Editing an antibody against a YopX domain protein

The binder, an antibody Fv, covers a surface of strands and neighbouring loops on a YopX domain-containing protein from Bacillales, where charged side chains lie among hydrophobic ones. Every structure and binding outcome described here is a computed prediction, and nothing has been measured.

Target sequence: MIKNGNYCIFKGEEYEMTEDMDGNLLILTDNPLSIKEGFIDRFNSKVFSKIVTPHEITNCYSIRTKGKLDGKVVNISKETTDQYYIGTSDSIIAQELGLEQTDKYYYDKWIPKDQVEVFEEKIDIKF

Starting binder: VH: EVQLVESGGGLVQPGGSLRLSCAASGFPFILFDMNWVRQAPGKGLEWVGFIGNEFNGGTTEYSTSVKGRFTISRDNSKNTLYLQMNSLRAEDTAVYYCARTRGGYILAFWGQGTLVTVSS VL: DIQMTQSPSSLSASVGDRVTITCRASSSIDYVHWYQQKPGKAPKLLIYDTSTLKSGVPSRFSGSGSGTDYTLTISSLQPEDFATYYCQQDDYYPWTFGQGTKLEIK

Binder residues are marked HC (heavy chain) or LC (light chain), and unmarked residues belong to the target. Numbering runs sequentially along each chain. The starting binder is our first lead.

1. Q: HC Asn56 in CDR-H2 grazes target Ser89, LC Tyr31 in CDR-L1 grazes Lys104, and LC Tyr93 in CDR-L3 rests on target Tyr105. Do HC N56D, LC Y31E and LC Y93R together improve, impair or maintain binding?

A: They likely improve it, and this candidate becomes the current lead. LC Glu31 forms a salt bridge with Lys104, the other two keep their contacts, and HC Ile30, HC Leu31 and HC Phe55 gain new ones. Charge pairing may help, though no edit is tested alone.

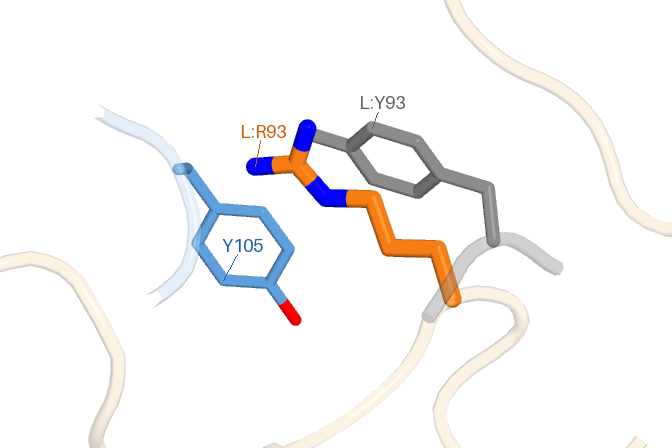
LC Y93R beside target Tyr105, with the old side chain gray, the new one orange and the target blue. Throughout, dashed lines are the polar contacts of just the one model drawn; a bond that most other predictions lack is treated as absent in the text.

2. Q: In CDR-H3, HC Arg102 lies against target Met21, while HC Ile106 has no stable contact. Would dropping HC R102P with HC I106T mean missing a better binder?

A: No, predicted binding is about the same, so the lead stays. Both new residues touch Met21, but HC Phe32 leaves Glu19, and the gain and loss may cancel.

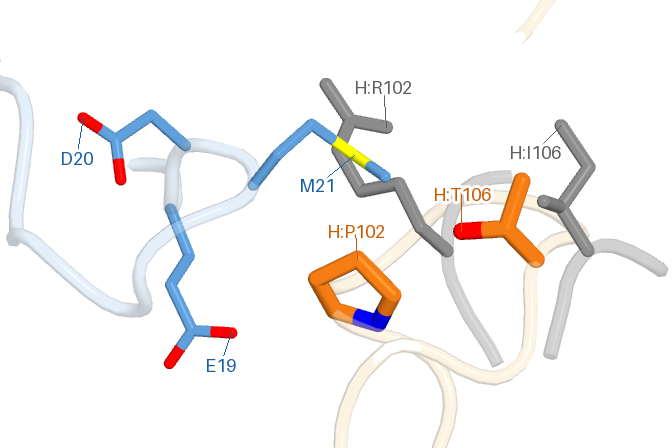
HC R102P and HC I106T beside target Glu19, Asp20 and Met21.

3. Q: In CDR-H2, HC Glu54 touches target Ile123. HC Phe55 covers Ser62, Arg64, Glu121 and Ile123, with a backbone hydrogen bond to Lys66. What do HC E54Q and HC F55H do to affinity?

A: They raise predicted affinity, and both are carried forward. HC Gln54 stays on Ile123. HC His55 keeps the old contacts, adds Ile63 and hydrogen-bonds to Ser62 and Glu121, although two salt bridges to Lys104 disappear elsewhere. A polar ring probably suits this partly polar patch, and removing a negative charge near Glu121 may also help.

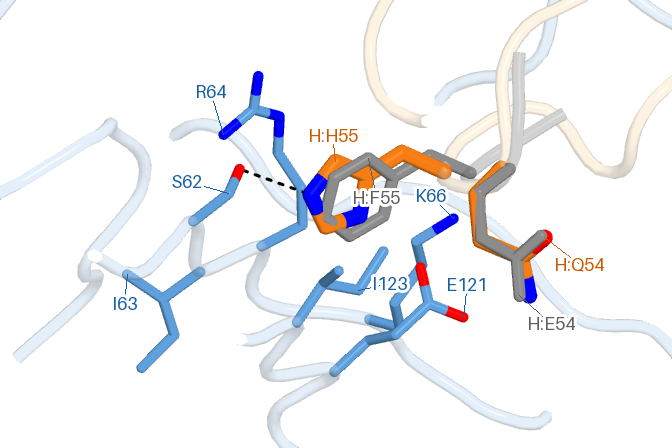
HC F55H and HC E54Q among target Ser62, Arg64, Glu121 and Ile123.

4. Q: HC Phe109 in CDR-H3 sits against target Asp22 and Gly23, and LC Ser55 in CDR-L2 hydrogen-bonds to Asp22. Which label fits HC F109Y with LC S55T: beneficial, detrimental or neutral?

A: Detrimental in the prediction, so neither is kept. HC Tyr109 adds hydrogen bonds to the backbone of Met21 and Gly23, and LC Thr55 still bonds to Asp22. However, LC Lys54 loses its Asp22 salt bridge and HC Arg102 its bond to the Glu19 backbone. The larger side chains may disturb the fit around this loop.

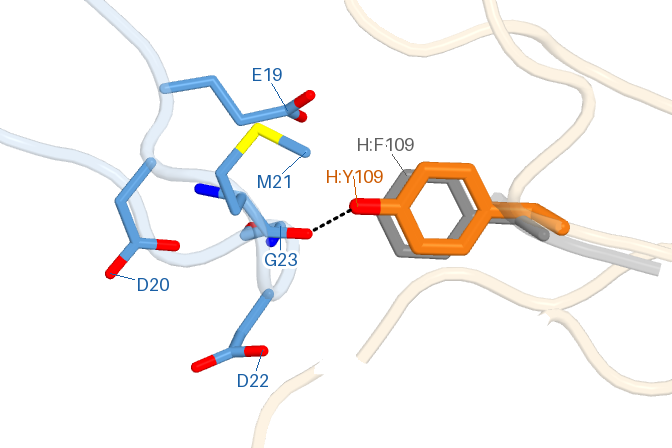
HC F109Y beside the target stretch from Glu19 to Gly23.

5. Q: HC Phe32 in CDR-H1 leans on target Glu19. Could you say whether HC F32Y is favourable for binding?

A: It is predicted to be neutral, and the lead stands. The hydroxyl hydrogen-bonds to Glu19, and two salt bridges to Lys104 return. The new bond may only repay the cost of taking polar groups out of water.

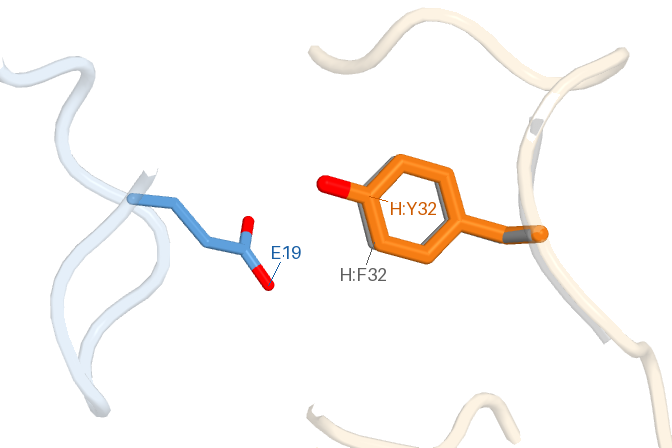
HC F32Y beside target Glu19.

6. Q: HC Leu31 in CDR-H1 nestles against target Ser62 and Ile125, while HC Tyr105 in CDR-H3 just brushes target Tyr105. Estimate whether HC L31A with HC Y105M improves, impairs or maintains binding.

A: It likely impairs binding severely, and we keep the current lead. HC Ala31 only grazes Asn6, and HC Met105 has no lasting contact. Lost hydrophobic packing is a plausible cause, and a new salt bridge from HC Asp56 to Arg64 does not compensate.

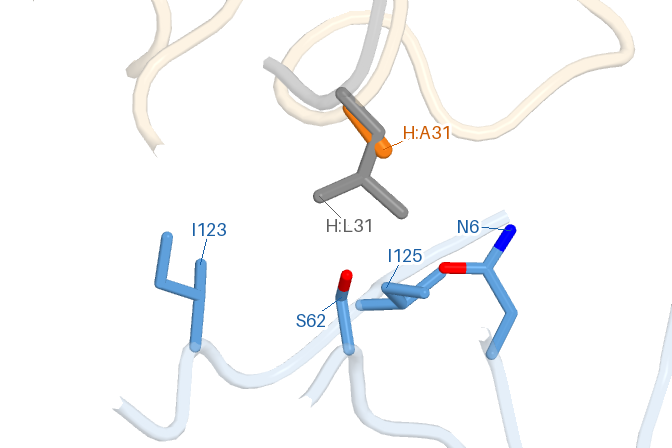
HC L31A among target Asn6, Ser62, Ile123 and Ile125.

7. Q: HC Phe32 touches target Glu19, HC Phe109 touches Asp22 and Gly23, and framework residue LC Tyr48 touches Met21. If we discard HC F32Y, HC F109L and LC Y48F, do we miss a better binder?

A: No, drop them, as predicted binding declines. HC Tyr32 bonds to Glu19 and LC Phe48 stays on Met21, but HC Leu109 loses contact and LC Lys54 loses its salt bridge. Since HC F32Y alone is neutral, suspicion falls on the other two edits, especially the loss of the ring at HC 109.

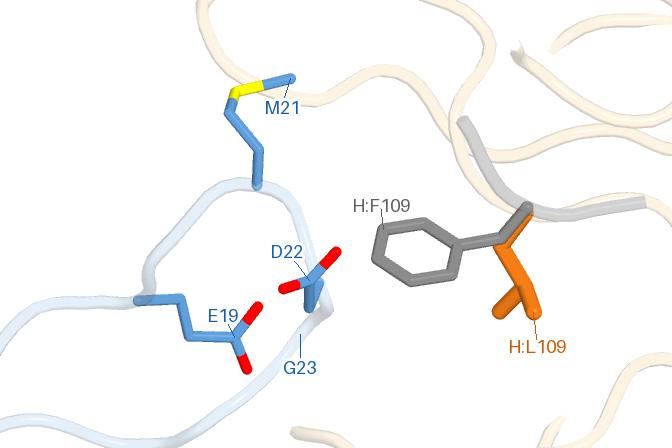
HC F109L beside target Glu19, Met21, Asp22 and Gly23.

8. Q: HC His55 hydrogen-bonds to target Ser62 and Glu121, LC Ser55 bonds to Asp22, and LC Arg93 rests on target Tyr105. Tell me what HC H55Y, LC S55H and LC R93W do to affinity.

A: They lower computed affinity and are set aside. HC Tyr55 keeps the Ser62 bond but loses Glu121 and Ile63. LC His55 touches Asp22 without a hydrogen bond, and LC Trp93 stays on target Tyr105. Tyrosine may fit the histidine's site poorly, though the other edits could contribute.

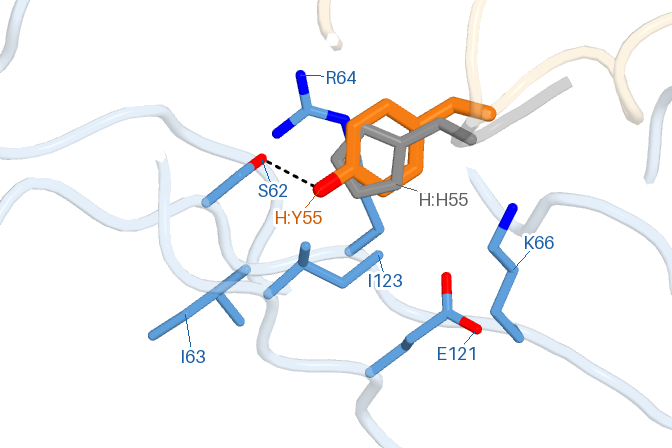
HC H55Y among target Ser62, Ile63, Arg64, Glu121 and Ile123.

9. Q: LC Asp30 in CDR-L1 makes a salt bridge with target Lys104. Is LC D30N beneficial, detrimental or neutral?

A: Neutral, as modelled, and the lead is unchanged. LC Asn30 lets go of the target, while LC Asp90 picks up a salt bridge to Lys104. Nearby acidic residues seem able to stand in for one another.

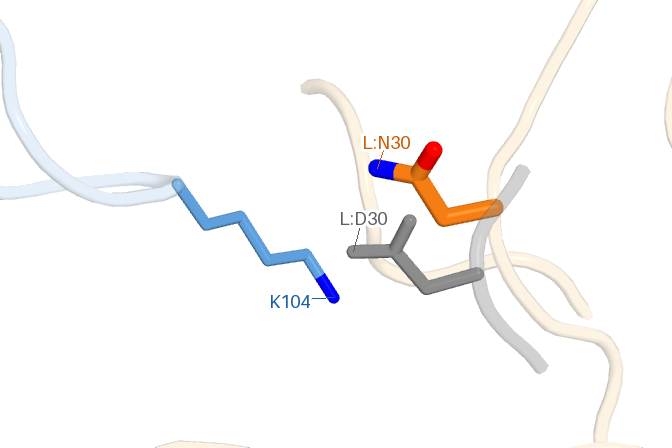
LC D30N beside target Lys104.

10. Q: HC Arg100 in CDR-H3 forms a salt bridge with target Glu19, and LC Ser55 bonds to Asp22. May I ask whether HC R100Q with LC S55N is favourable?

A: It is predicted to be neither favourable nor harmful, and is not adopted. HC Gln100 loses contact, while LC Asn55 keeps the Asp22 bond. New packing elsewhere, including HC Ile106 against Met21, may offset the lost charge pairing.

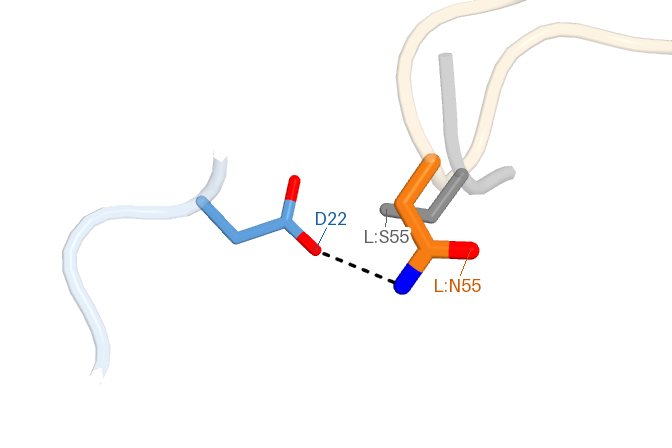
LC S55N beside target Asp22.

11. Q: Now take LC Ser55 and its hydrogen bond to target Asp22 alone. Would you expect LC S55R to improve, impair or maintain binding?

A: It likely maintains binding, so the serine stays. LC Arg55 forms a salt bridge with Asp22 as LC Lys54 loses its own, which looks like an even exchange.

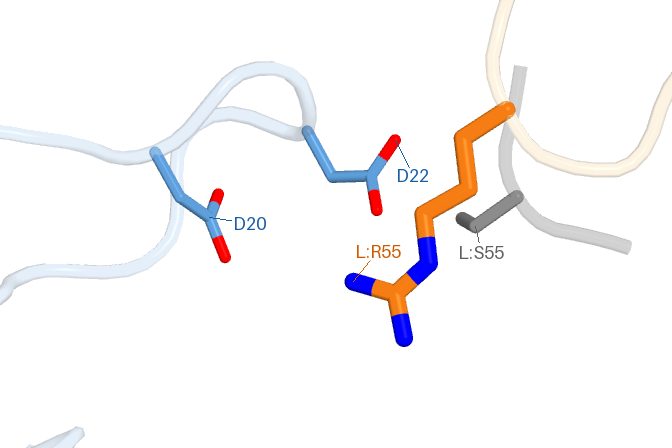
LC S55R beside target Asp20 and Asp22.

12. Q: HC Arg100 pairs with target Glu19, while in CDR-L3, LC Asp91 touches Lys104 and LC Arg93 touches target Tyr105. Would leaving out HC R100Y, LC D91M and LC R93Y cost us a better binder?

A: No, leave them out, because predicted binding falls sharply. HC Tyr100 has no stable contact, LC Met91 makes backbone hydrogen bonds to target Lys104 and Tyr105, and LC Tyr93 stays on the latter. The Glu19 bridge also goes in candidate 10 without net harm, so the contacts do not explain a fall this large.

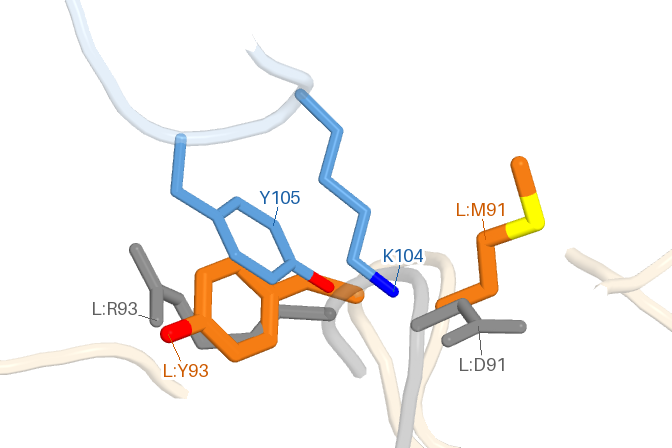
LC D91M and LC R93Y beside target Lys104 and Tyr105.

13. Q: LC Asp30 pairs with target Lys104, and LC Asp91 lies against the same lysine. What happens to affinity with LC D30A and LC D91Y?

A: Predicted affinity is about unchanged, and the lead holds. LC Ala30 loses contact and LC Tyr91 keeps the packing. LC Asp90 again takes over the salt bridge, which probably cushions the loss.

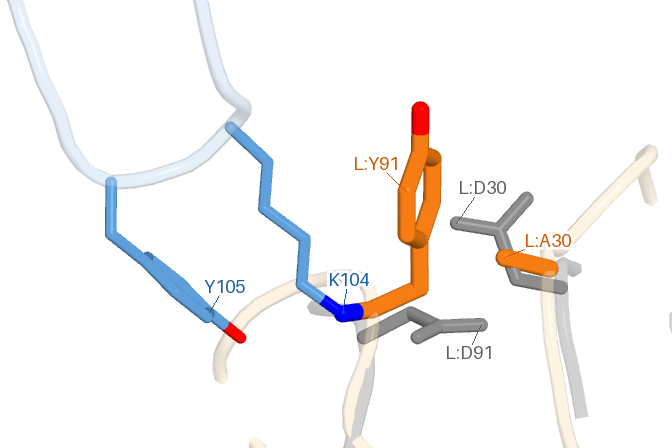
LC D91Y and LC D30A beside target Lys104 and Tyr105.

14. Q: HC Phe32 touches target Glu19, HC Gln54 touches Ile123, and LC Lys54 in CDR-L2 pairs with Asp22. Choose one label for HC F32L, HC Q54S and LC K54E: beneficial, detrimental or neutral.

A: Neutral by computation, so we stay with the current lead. All three positions lose most or all of their contact. Meanwhile HC Val2 reaches Gly23, HC Ile30 reaches Ile125 and HC Asn79 bonds to the Lys126 backbone, suggesting a compensating shift of the binder.

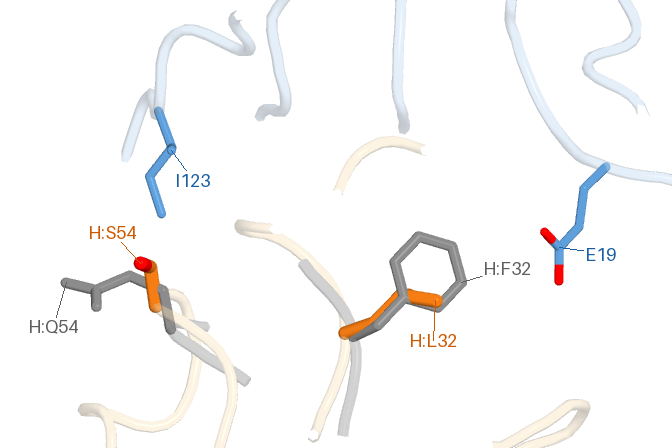
HC Q54S and HC F32L with target Ile123 and Glu19.

15. Q: HC Leu31 sits against target Ser62 and Ile125, HC Arg100 pairs with Glu19, and LC Asp91 touches Lys104. Could you say whether HC L31N, HC R100K and LC D91H are favourable together?

A: No, they are predicted to be strongly unfavourable and are not kept. HC Asn31 hydrogen-bonds to Asn6 and Ser62 but leaves Ile125. HC Lys100 preserves the salt bridge, and LC His91 only skims the target. Polar bonds may be a poor substitute for the leucine's packing, though three edits share this result.

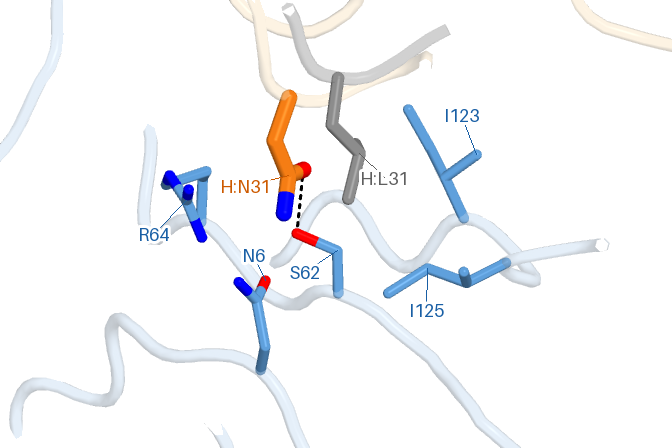
HC L31N among target Asn6, Ser62, Arg64, Ile123 and Ile125.

16. Q: Consider HC Leu31 alone, against target Ser62 and Ile125. Does HC L31G improve, impair or maintain binding?

A: It likely impairs binding greatly, so the leucine stays. The binder cannot be placed reliably on the target, leaving no contacts to interpret. Glycine removes the side chain and may loosen the loop. With candidates 6 and 15, this suggests that the leucine is a hydrophobic anchor.

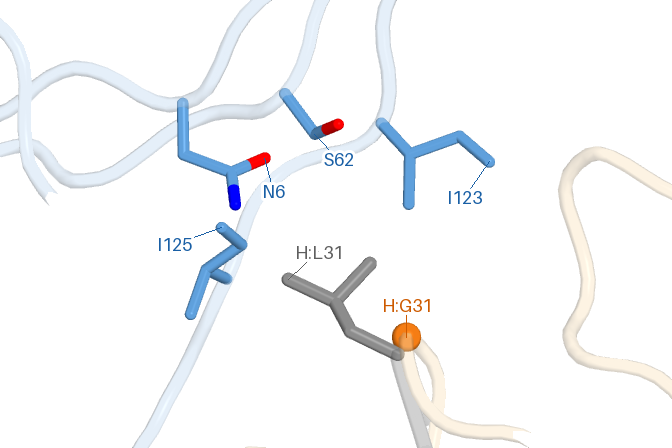
The site of HC L31G with target Asn6, Ser62, Ile123 and Ile125.

17. Q: HC Arg102 lies against target Met21 and hydrogen-bonds to the Glu19 backbone. Would dropping HC R102A mean missing a better binder?

A: Yes, keep it, as it is predicted to bind far better and becomes the current lead. HC Ala102 gives up the hydrogen bond but still touches Met21, now joined by HC Ile106. HC Leu31 gains Ile123, and HC Tyr105 regains Lys104. A small side chain may let CDR-H3 settle closer. Proline brings no such gain in candidate 2, perhaps because it constrains the backbone or because HC I106T offsets it.

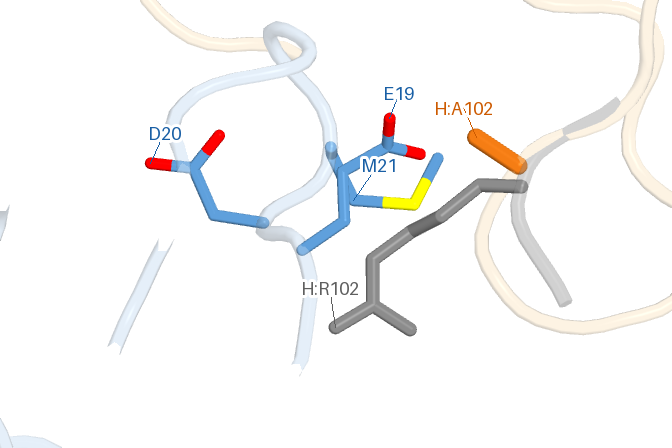
HC R102A beside target Glu19, Asp20 and Met21.

Candidate 17 is the best overall, with far better predicted binding than the start and a confidently modelled interface. It carries HC E54Q, F55H, N56D and R102A, together with LC Y31E and Y93R.

Final binder: VH: EVQLVESGGGLVQPGGSLRLSCAASGFPFILFDMNWVRQAPGKGLEWVGFIGNQHDGGTTEYSTSVKGRFTISRDNSKNTLYLQMNSLRAEDTAVYYCARTAGGYILAFWGQGTLVTVSS VL: DIQMTQSPSSLSASVGDRVTITCRASSSIDEVHWYQQKPGKAPKLLIYDTSTLKSGVPSRFSGSGSGTDYTLTISSLQPEDFATYYCQQDDYRPWTFGQGTKLEIK

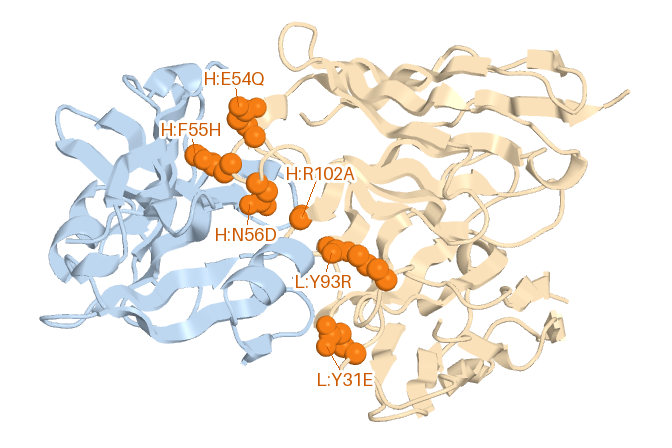
The final complex, with the target pale blue, the binder pale orange and the side chains that differ from the start as orange spheres.

What, then, does this target want? Over Ser62, Glu121, Ile123 and Ile125, the predictions favour a hydrophobic leucine at HC 31 and a compact, hydrogen-bonding histidine at HC 55. Around Met21 and Asp22, they favour a small alanine at HC 102, the only gain traced to a single edit, and probably phenylalanine at HC 109. At target Lys104 and Tyr105, the best model offers acidic partners from LC 31, 90 and 91 and a hydrogen bond from LC Trp95, although individual salt bridges appear replaceable.

The predictions argue most strongly against a small or polar residue at HC 31. Candidates that replace HC His55 or HC Phe109 also fare worse, as does the combination of HC R100Y, LC D91M and LC R93Y, though none isolates a cause. An added hydrogen bond or salt bridge at Glu19 or Asp22 brings no predicted gain by itself, so judge each new contact alongside what it displaces.